Changing a nanobody against Non-histone chromosomal protein 6

The starting design is a nanobody (VHH) that sits against the helices and adjoining loops of Non-histone chromosomal protein 6.

Target sequence: MPKASAKTSKSKGRGAEKKKKDPNAPKRGLSAYMFFANEQRENVREENPGISFGQVGKVLGDRWKALSEKQREPYEKKAATDKKRYEDEKAKYNAQEDDEDSG

Starting nanobody: QLQLVESGGGLVQAGGSLRLSCTASGSLWEAGWFRQGPGKEREFVASIYWYDGKTYYVDSVKGRFTISRDNAKNTLYLQMNSLKSEDTAVYYCAALSESGGGFEDHWGKGTRVTVSS

Numbering runs sequentially along each chain and follows no antibody scheme. All structures and effects here are computed predictions, and none is confirmed by experiment.

Binder Trp29 and Phe103 lie against a helical surface that includes target Met34, Ala37 and Leu60. Binder Glu30, Phe34, Ala94 and Leu96 gather around Phe53, in a target loop. Salt bridges join binder Glu30, Asp52 and Lys54 to target Arg45, Arg41 and Glu42, respectively. Each mutant changes the best binder so far, called the parent.

1. Q: What does Tyr51Ile do? A: It is expected to enhance affinity, and the mutant becomes the parent. The tyrosine rests on target Leu30, whereas the smaller isoleucine meets target Asn38. Binder Trp29 also reaches target Gly57, while binder Glu30 and Leu96 engage target Gly54, suggesting that removing the ring lets the nanobody settle closer.

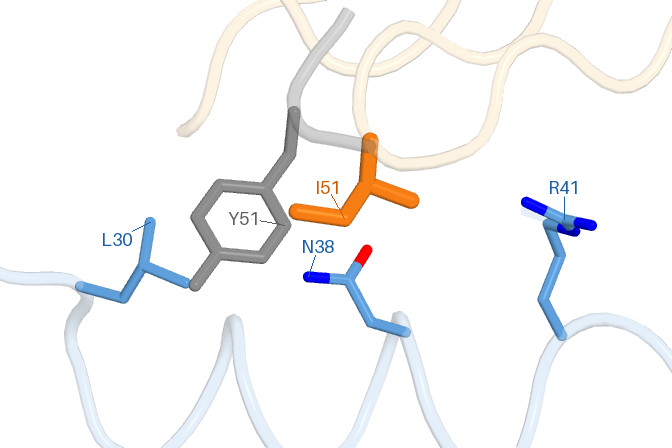
Tyr51Ile is shown with the old side chain gray, the new one orange, and target Leu30, Asn38 and Arg41 blue. Each close-up shows one of several predicted models, with close polar atoms joined by dashes; some don't hold up in repeat predictions, and the text doesn't count them.

2. Q: How does Gly32Tyr + Asp52Asn + Tyr56Asp + Ala94Asp fare? A: It is expected to reduce affinity greatly, so the parent stays. In the parent, Asp52 pairs with target Arg41, Tyr56 hydrogen-bonds to target Glu42, and Ala94 and, faintly, Gly32 touch target Phe53. The mutant cannot be placed reliably. Losing a salt bridge or putting charge against an aromatic ring could each be costly.

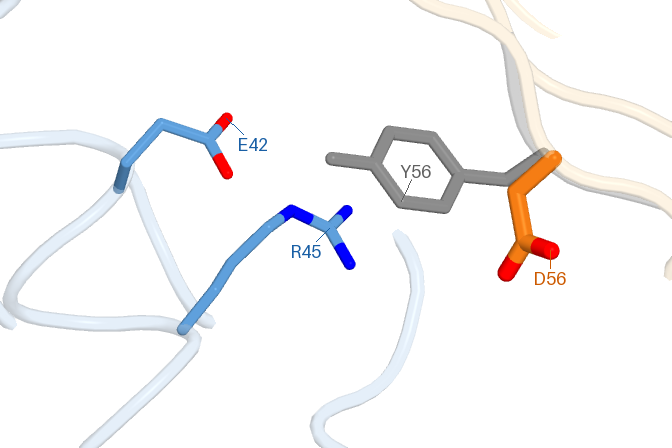
Tyr56Asp is laid onto the parent's pose beside target Glu42 and Arg45.

3. Q: What follows from Trp29Phe + Glu30Arg + Ser99Arg + Asp105Leu? A: This set is expected to enhance affinity and is carried forward. Binder Phe29 covers much the same helical patch as tryptophan, without the hydrogen bond to target Asn38. Binder Arg30 gives up the salt bridge to target Arg45 and hydrogen-bonds to the backbone of target Phe53. Leu105 adds nonpolar contact with that residue, which the aspartate lacks, while binder position 99 still makes no lasting contact. Elsewhere, binder Asn71 gains a backbone hydrogen bond to target Lys27, and binder Phe44 and Tyr49 lose contacts. Better coverage of target Phe53 may help, but no change is isolated.

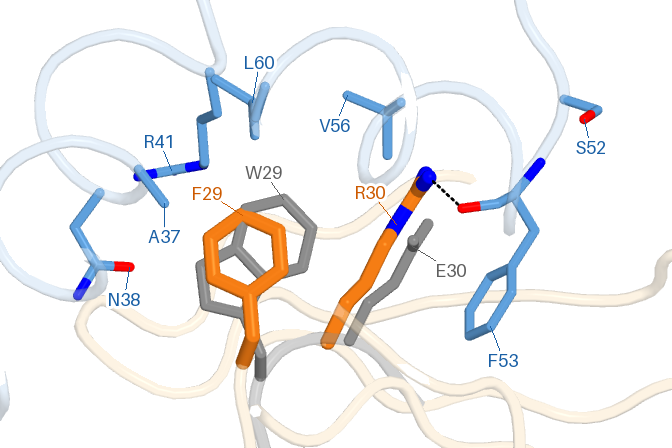
Trp29Phe + Glu30Arg is shown with target Ala37, Asn38, Arg41, Phe53 and Leu60.

4. Q: And Lys54Asn + Glu98Ser? A: The pair is expected to reduce affinity sharply and is dropped. Binder Lys54 only grazes the target in the parent, but Glu98 hydrogen-bonds to target Ser31 and lies against target Tyr33 and Met34. Serine may be too short to do this, though the mutant gives no dependable pose to check.

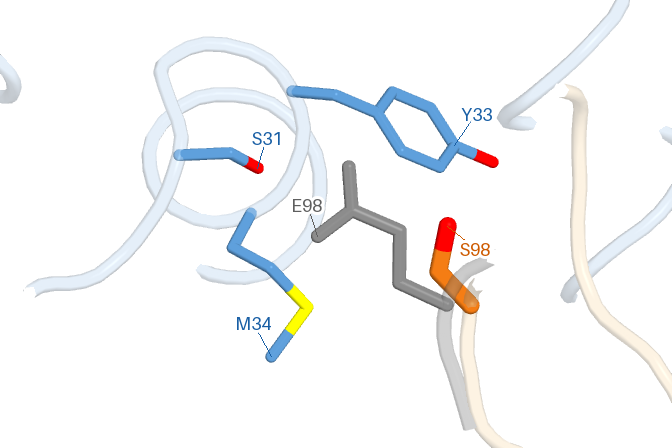
Glu98Ser is laid onto the parent's pose near target Ser31, Tyr33 and Met34.

5. Q: What happens with Leu28Val + Arg30Tyr + Thr55Ala + Leu105Gln? A: Predicted affinity is about the same, and the parent stays. Binder Tyr30 trades the backbone hydrogen bond for one to target Arg45 and touches target Phe53 and Val56. Gln105 still meets target Phe53, and binder positions 28 and 55 hardly engage. Binder Leu96 loses target Gly54, so gains and losses may cancel.

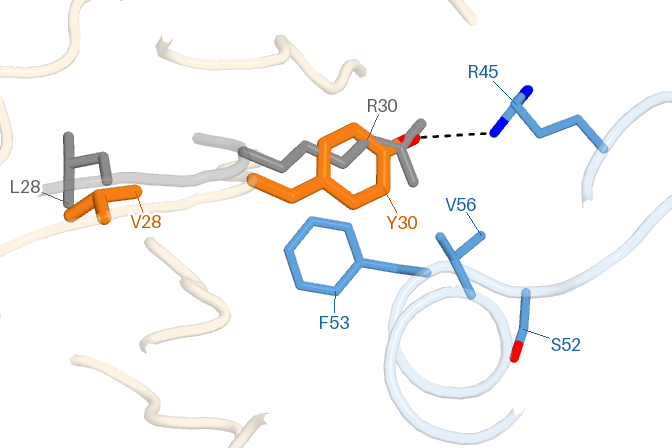
Arg30Tyr + Leu28Val is shown with target Arg45, Phe53 and Val56.

6. Q: Where does Arg30Phe + Tyr49Asp lead? A: It is expected to reduce affinity greatly and is set aside, with no trustworthy pose. A phenylalanine side chain cannot hydrogen-bond to the backbone of target Phe53 as arginine does. Aspartate removes the ring lying against target Arg41, and its opposite charge apparently does not rescue the pair.

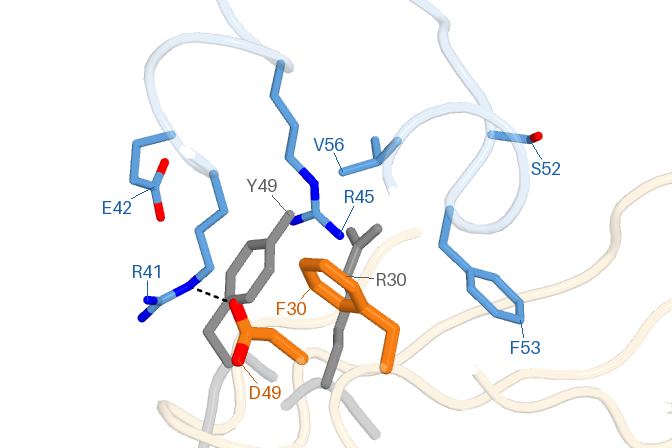
Arg30Phe + Tyr49Asp is shown with target Arg41, Arg45 and Phe53.

7. Q: What about Tyr49Ala + Asp52Tyr? A: This mutant is expected to reduce affinity steeply, leaving the parent in place. Both parent residues hold target Arg41, Tyr49 by packing and Asp52 by charge. The mutant's placement is uncertain, but losing that combined grip is a plausible cause.

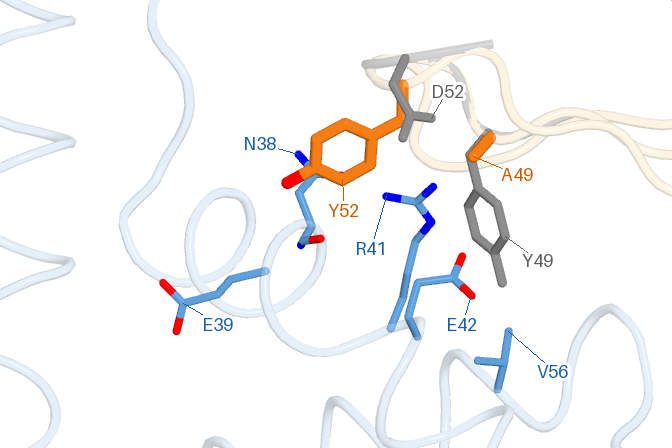
Tyr49Ala + Asp52Tyr is laid onto the parent's pose near target Asn38, Arg41 and Glu42.

8. Q: How does Arg30Asp + Tyr49Thr + Ile51Phe + Leu105Tyr compare? A: It is expected to reduce affinity greatly and is not kept. It shortens binder side chains that meet target Phe53 and Arg41, and enlarges others against target Asn38 and Phe53. No clear pose emerges, and the causes cannot be separated.

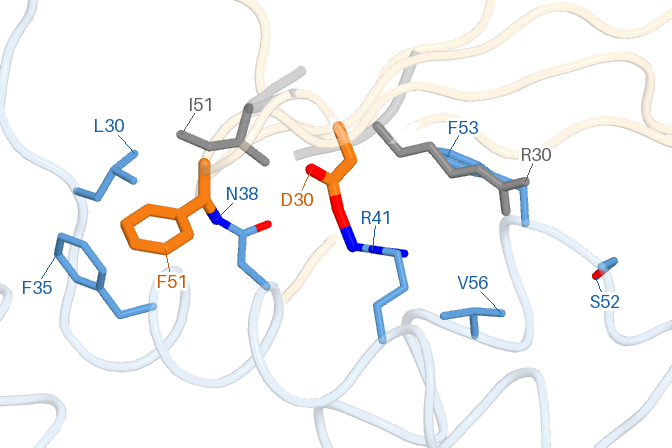
Arg30Asp + Ile51Phe is shown with target Leu30, Asn38, Arg41 and Phe53.

9. Q: What does Tyr56Arg + Phe103Met bring? A: It is expected to enhance affinity, and this mutant becomes the parent. Binder Arg56 loses the tyrosine's hydrogen bonds to target Glu42 and Arg45 and puts a like charge near the latter. The flexible Met103 keeps target Tyr33 and Gly57 but leaves target Met34 and Ala37. These contacts do not explain the gain.

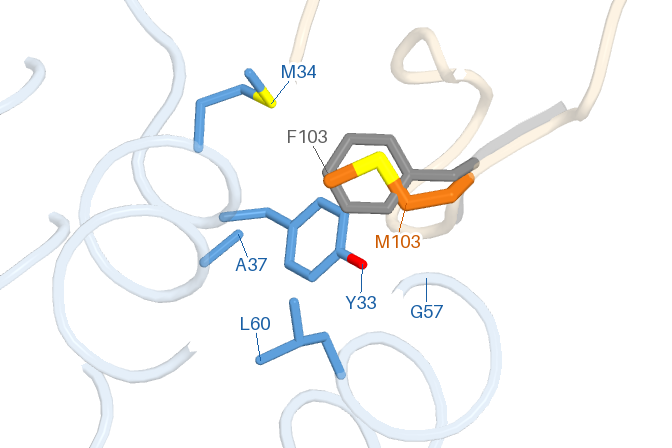
Phe103Met is shown with target Tyr33, Met34, Ala37 and Gly57.

10. Q: What comes of Phe29Ile + Gly101Tyr? A: The pair is expected to reduce affinity severely and is discarded, with no reliable placement. Isoleucine may not fill the ring's place among target Met34, Ala37, Asn38, Arg41 and Leu60. Binder Gly101 skims target Tyr33 and Trp64, where tyrosine may not fit.

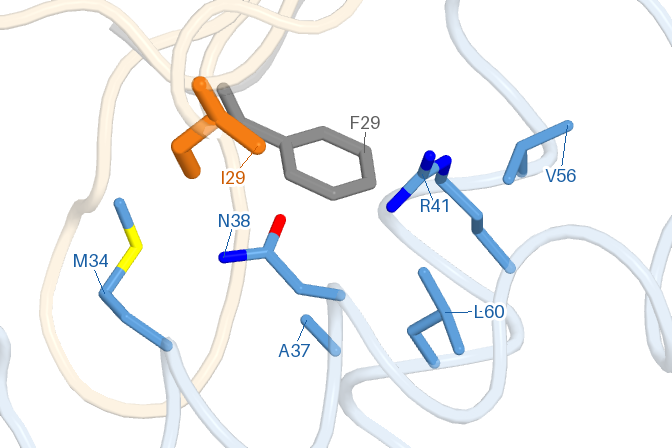
Phe29Ile is shown with target Met34, Ala37, Asn38, Arg41 and Leu60.

11. Q: What does Arg30Leu do alone? A: It is expected to leave affinity essentially unchanged, so the parent keeps Arg30. Leucine still lies against target Phe53 without the backbone hydrogen bond, which therefore seems dispensable. Binder Lys54 gains packing against target Glu42, while binder Leu96 loses target Gly54.

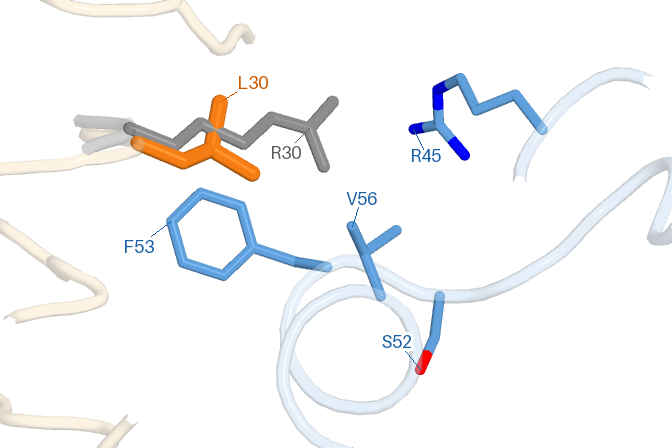
Arg30Leu is shown with target Arg45, Phe53 and Val56.

12. Q: And Arg30Leu + Leu96Phe? A: Together they are expected to reduce affinity greatly, and the parent stays. Binder Leu30 touches target Phe53 and Val56, and Phe96 adds target Gly57 to the leucine's contacts with Phe53 and Gly54. Since Arg30Leu alone is neutral, Leu96Phe is the likely cause. Its ring may crowd this surface even as it touches more of it.

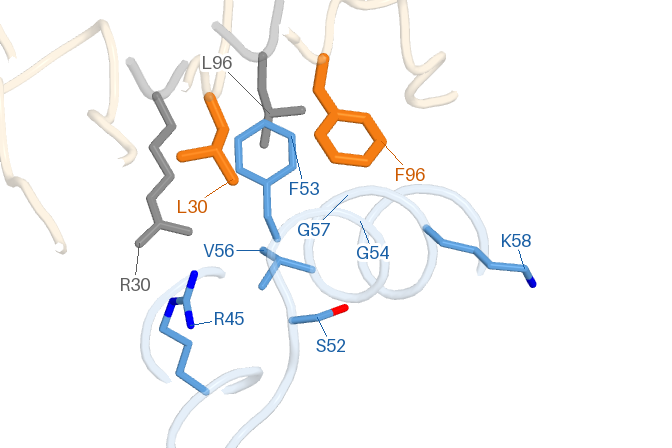
Arg30Leu + Leu96Phe is shown with target Phe53, Gly54, Val56 and Gly57.

13. Q: How does Arg30Glu + Arg56Tyr turn out? A: It is expected to reduce affinity and is not adopted. Binder Glu30 regains its salt bridge to target Arg45 in place of the backbone bond to Phe53. Tyr56 removes a like-charge pairing and again hydrogen-bonds to target Glu42. Although binder Leu96 loses target Gly54, these mostly attractive contacts leave the result unexplained.

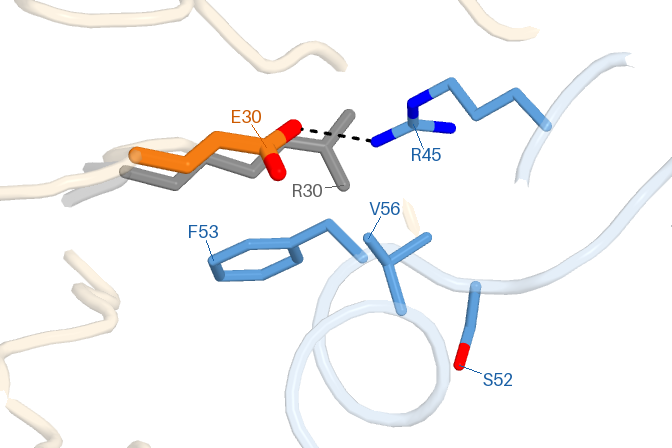
Arg30Glu is shown with target Arg45, Phe53 and Val56.

14. Q: What is the effect of Ala31Tyr + Leu96Val? A: It is expected to reduce affinity sharply, so the parent stands. Binder position 31 only brushes target Phe53 with either side chain. The shorter Val96 keeps target Phe53 but loses Gly54, binder Arg30 loses its backbone bond, and binder Ile51 picks up target Leu30. Valine may lack reach, or the tyrosine may shift the fit.

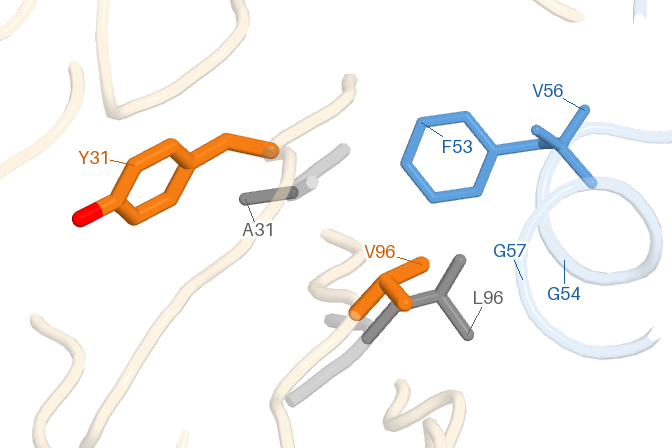
Ala31Tyr + Leu96Val is shown with target Phe53, Gly54, Val56 and Gly57.

15. Q: What happens with Tyr49Ser? A: This change is expected to reduce affinity greatly and is dropped. Serine loses the ring's contact with target Arg41, and binder Asp52 loses its salt bridge there too. Binder Arg30 gives up its backbone bond and approaches the like-charged target Arg41, while binder Asn71 releases target Lys27. The tyrosine thus appears to organize the interface around it.

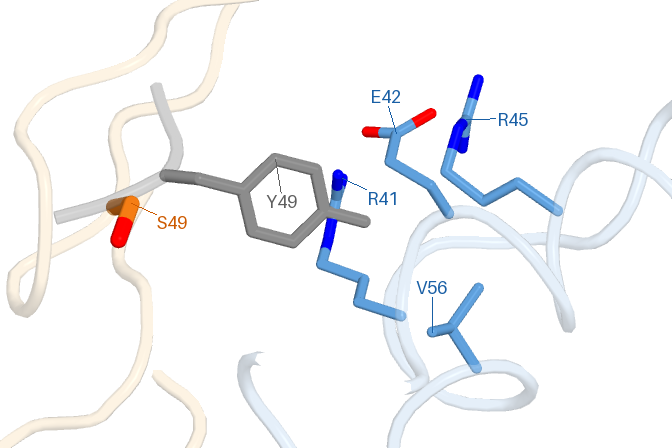
Tyr49Ser is shown with target Arg41, Glu42, Arg45 and Val56.

16. Q: How does Arg30Ser + Ala94Trp + Ala95Tyr + Glu98Leu fare? A: It is expected to reduce affinity steeply, and the parent remains. Binder Arg30, Ala94 and, marginally, Ala95 border target Phe53, where large rings may find no room. Leucine also cannot make glutamate's hydrogen bond to target Ser31. Without a credible pose, both explanations are tentative.

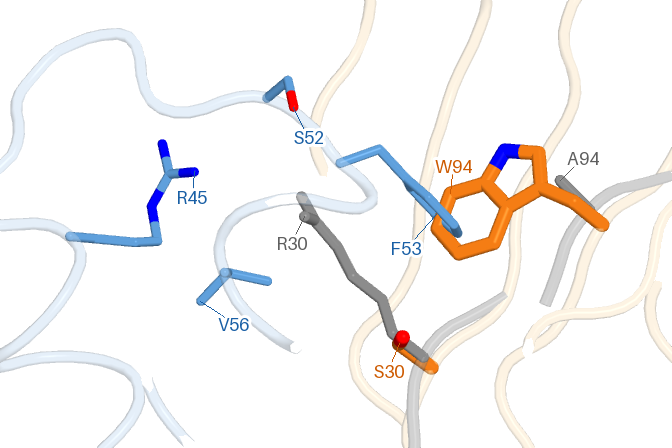
Arg30Ser + Ala94Trp is laid onto the parent's pose near target Arg45, Phe53 and Val56.

17. Q: What about Phe29Asp + Ser47Tyr + Tyr49Ala + Arg56Trp? A: The set is expected to reduce affinity greatly and is not kept. It puts charge into the largely nonpolar patch around target Ala37, adds bulk near target Phe53 and Arg45, and removes the Tyr49 ring from target Arg41. No settled pose results, and any of these could contribute.

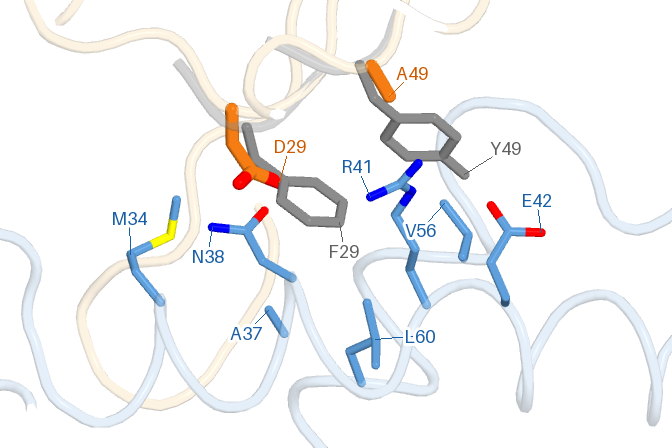
Phe29Asp + Tyr49Ala is laid onto the parent's pose near target Met34, Ala37, Arg41 and Leu60.

The best design is mutant 9, carrying Trp29Phe + Glu30Arg + Tyr51Ile + Tyr56Arg + Ser99Arg + Phe103Met + Asp105Leu. Together these changes are expected to enhance affinity greatly over the start, and the interface is predicted with confidence.

Final nanobody: QLQLVESGGGLVQAGGSLRLSCTASGSLFRAGWFRQGPGKEREFVASIYWIDGKTRYVDSVKGRFTISRDNAKNTLYLQMNSLKSEDTAVYYCAALSERGGGMELHWGKGTRVTVSS

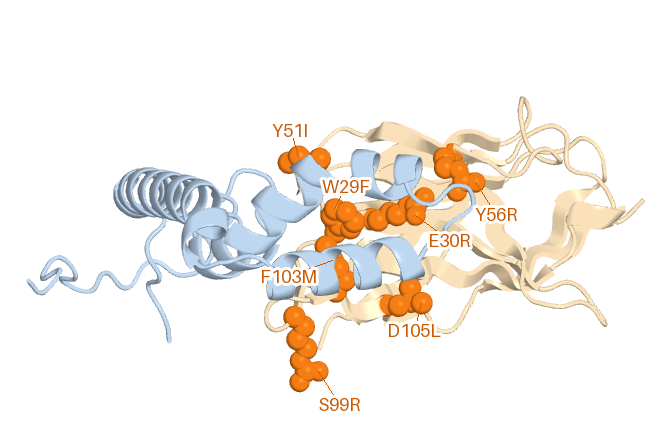
The final complex shows the target in pale blue and the binder in pale orange, with side chains that differ from the start as orange spheres.

What does this target want from a binder? The predictions favor an aromatic ring and an acid against target Arg41, supplied by binder Tyr49 and Asp52, with the clearest evidence for Tyr49. Beside target Asn38, they prefer isoleucine to tyrosine at binder position 51. Around target Phe53 they favor a close, largely nonpolar fit from binder Phe34, Ala94, Leu96 and Leu105. Leucine seems to be the best size tried at binder position 96, whereas position 30 accepts arginine, leucine or, with other changes, tyrosine.

On the helical face, the favored design places binder Phe29 against target Met34, Ala37 and Leu60, binder Met103 against target Tyr33, and binder Glu98 within hydrogen-bonding reach of target Ser31. These positions are tested only in combinations.

The predictions argue against shrinking binder Tyr49 and, less directly, against adding large rings at binder positions 31, 32 and 94 to 96. Nor do they reliably reward an added salt bridge or hydrogen bond: here, the fit of the side chains appears to matter more.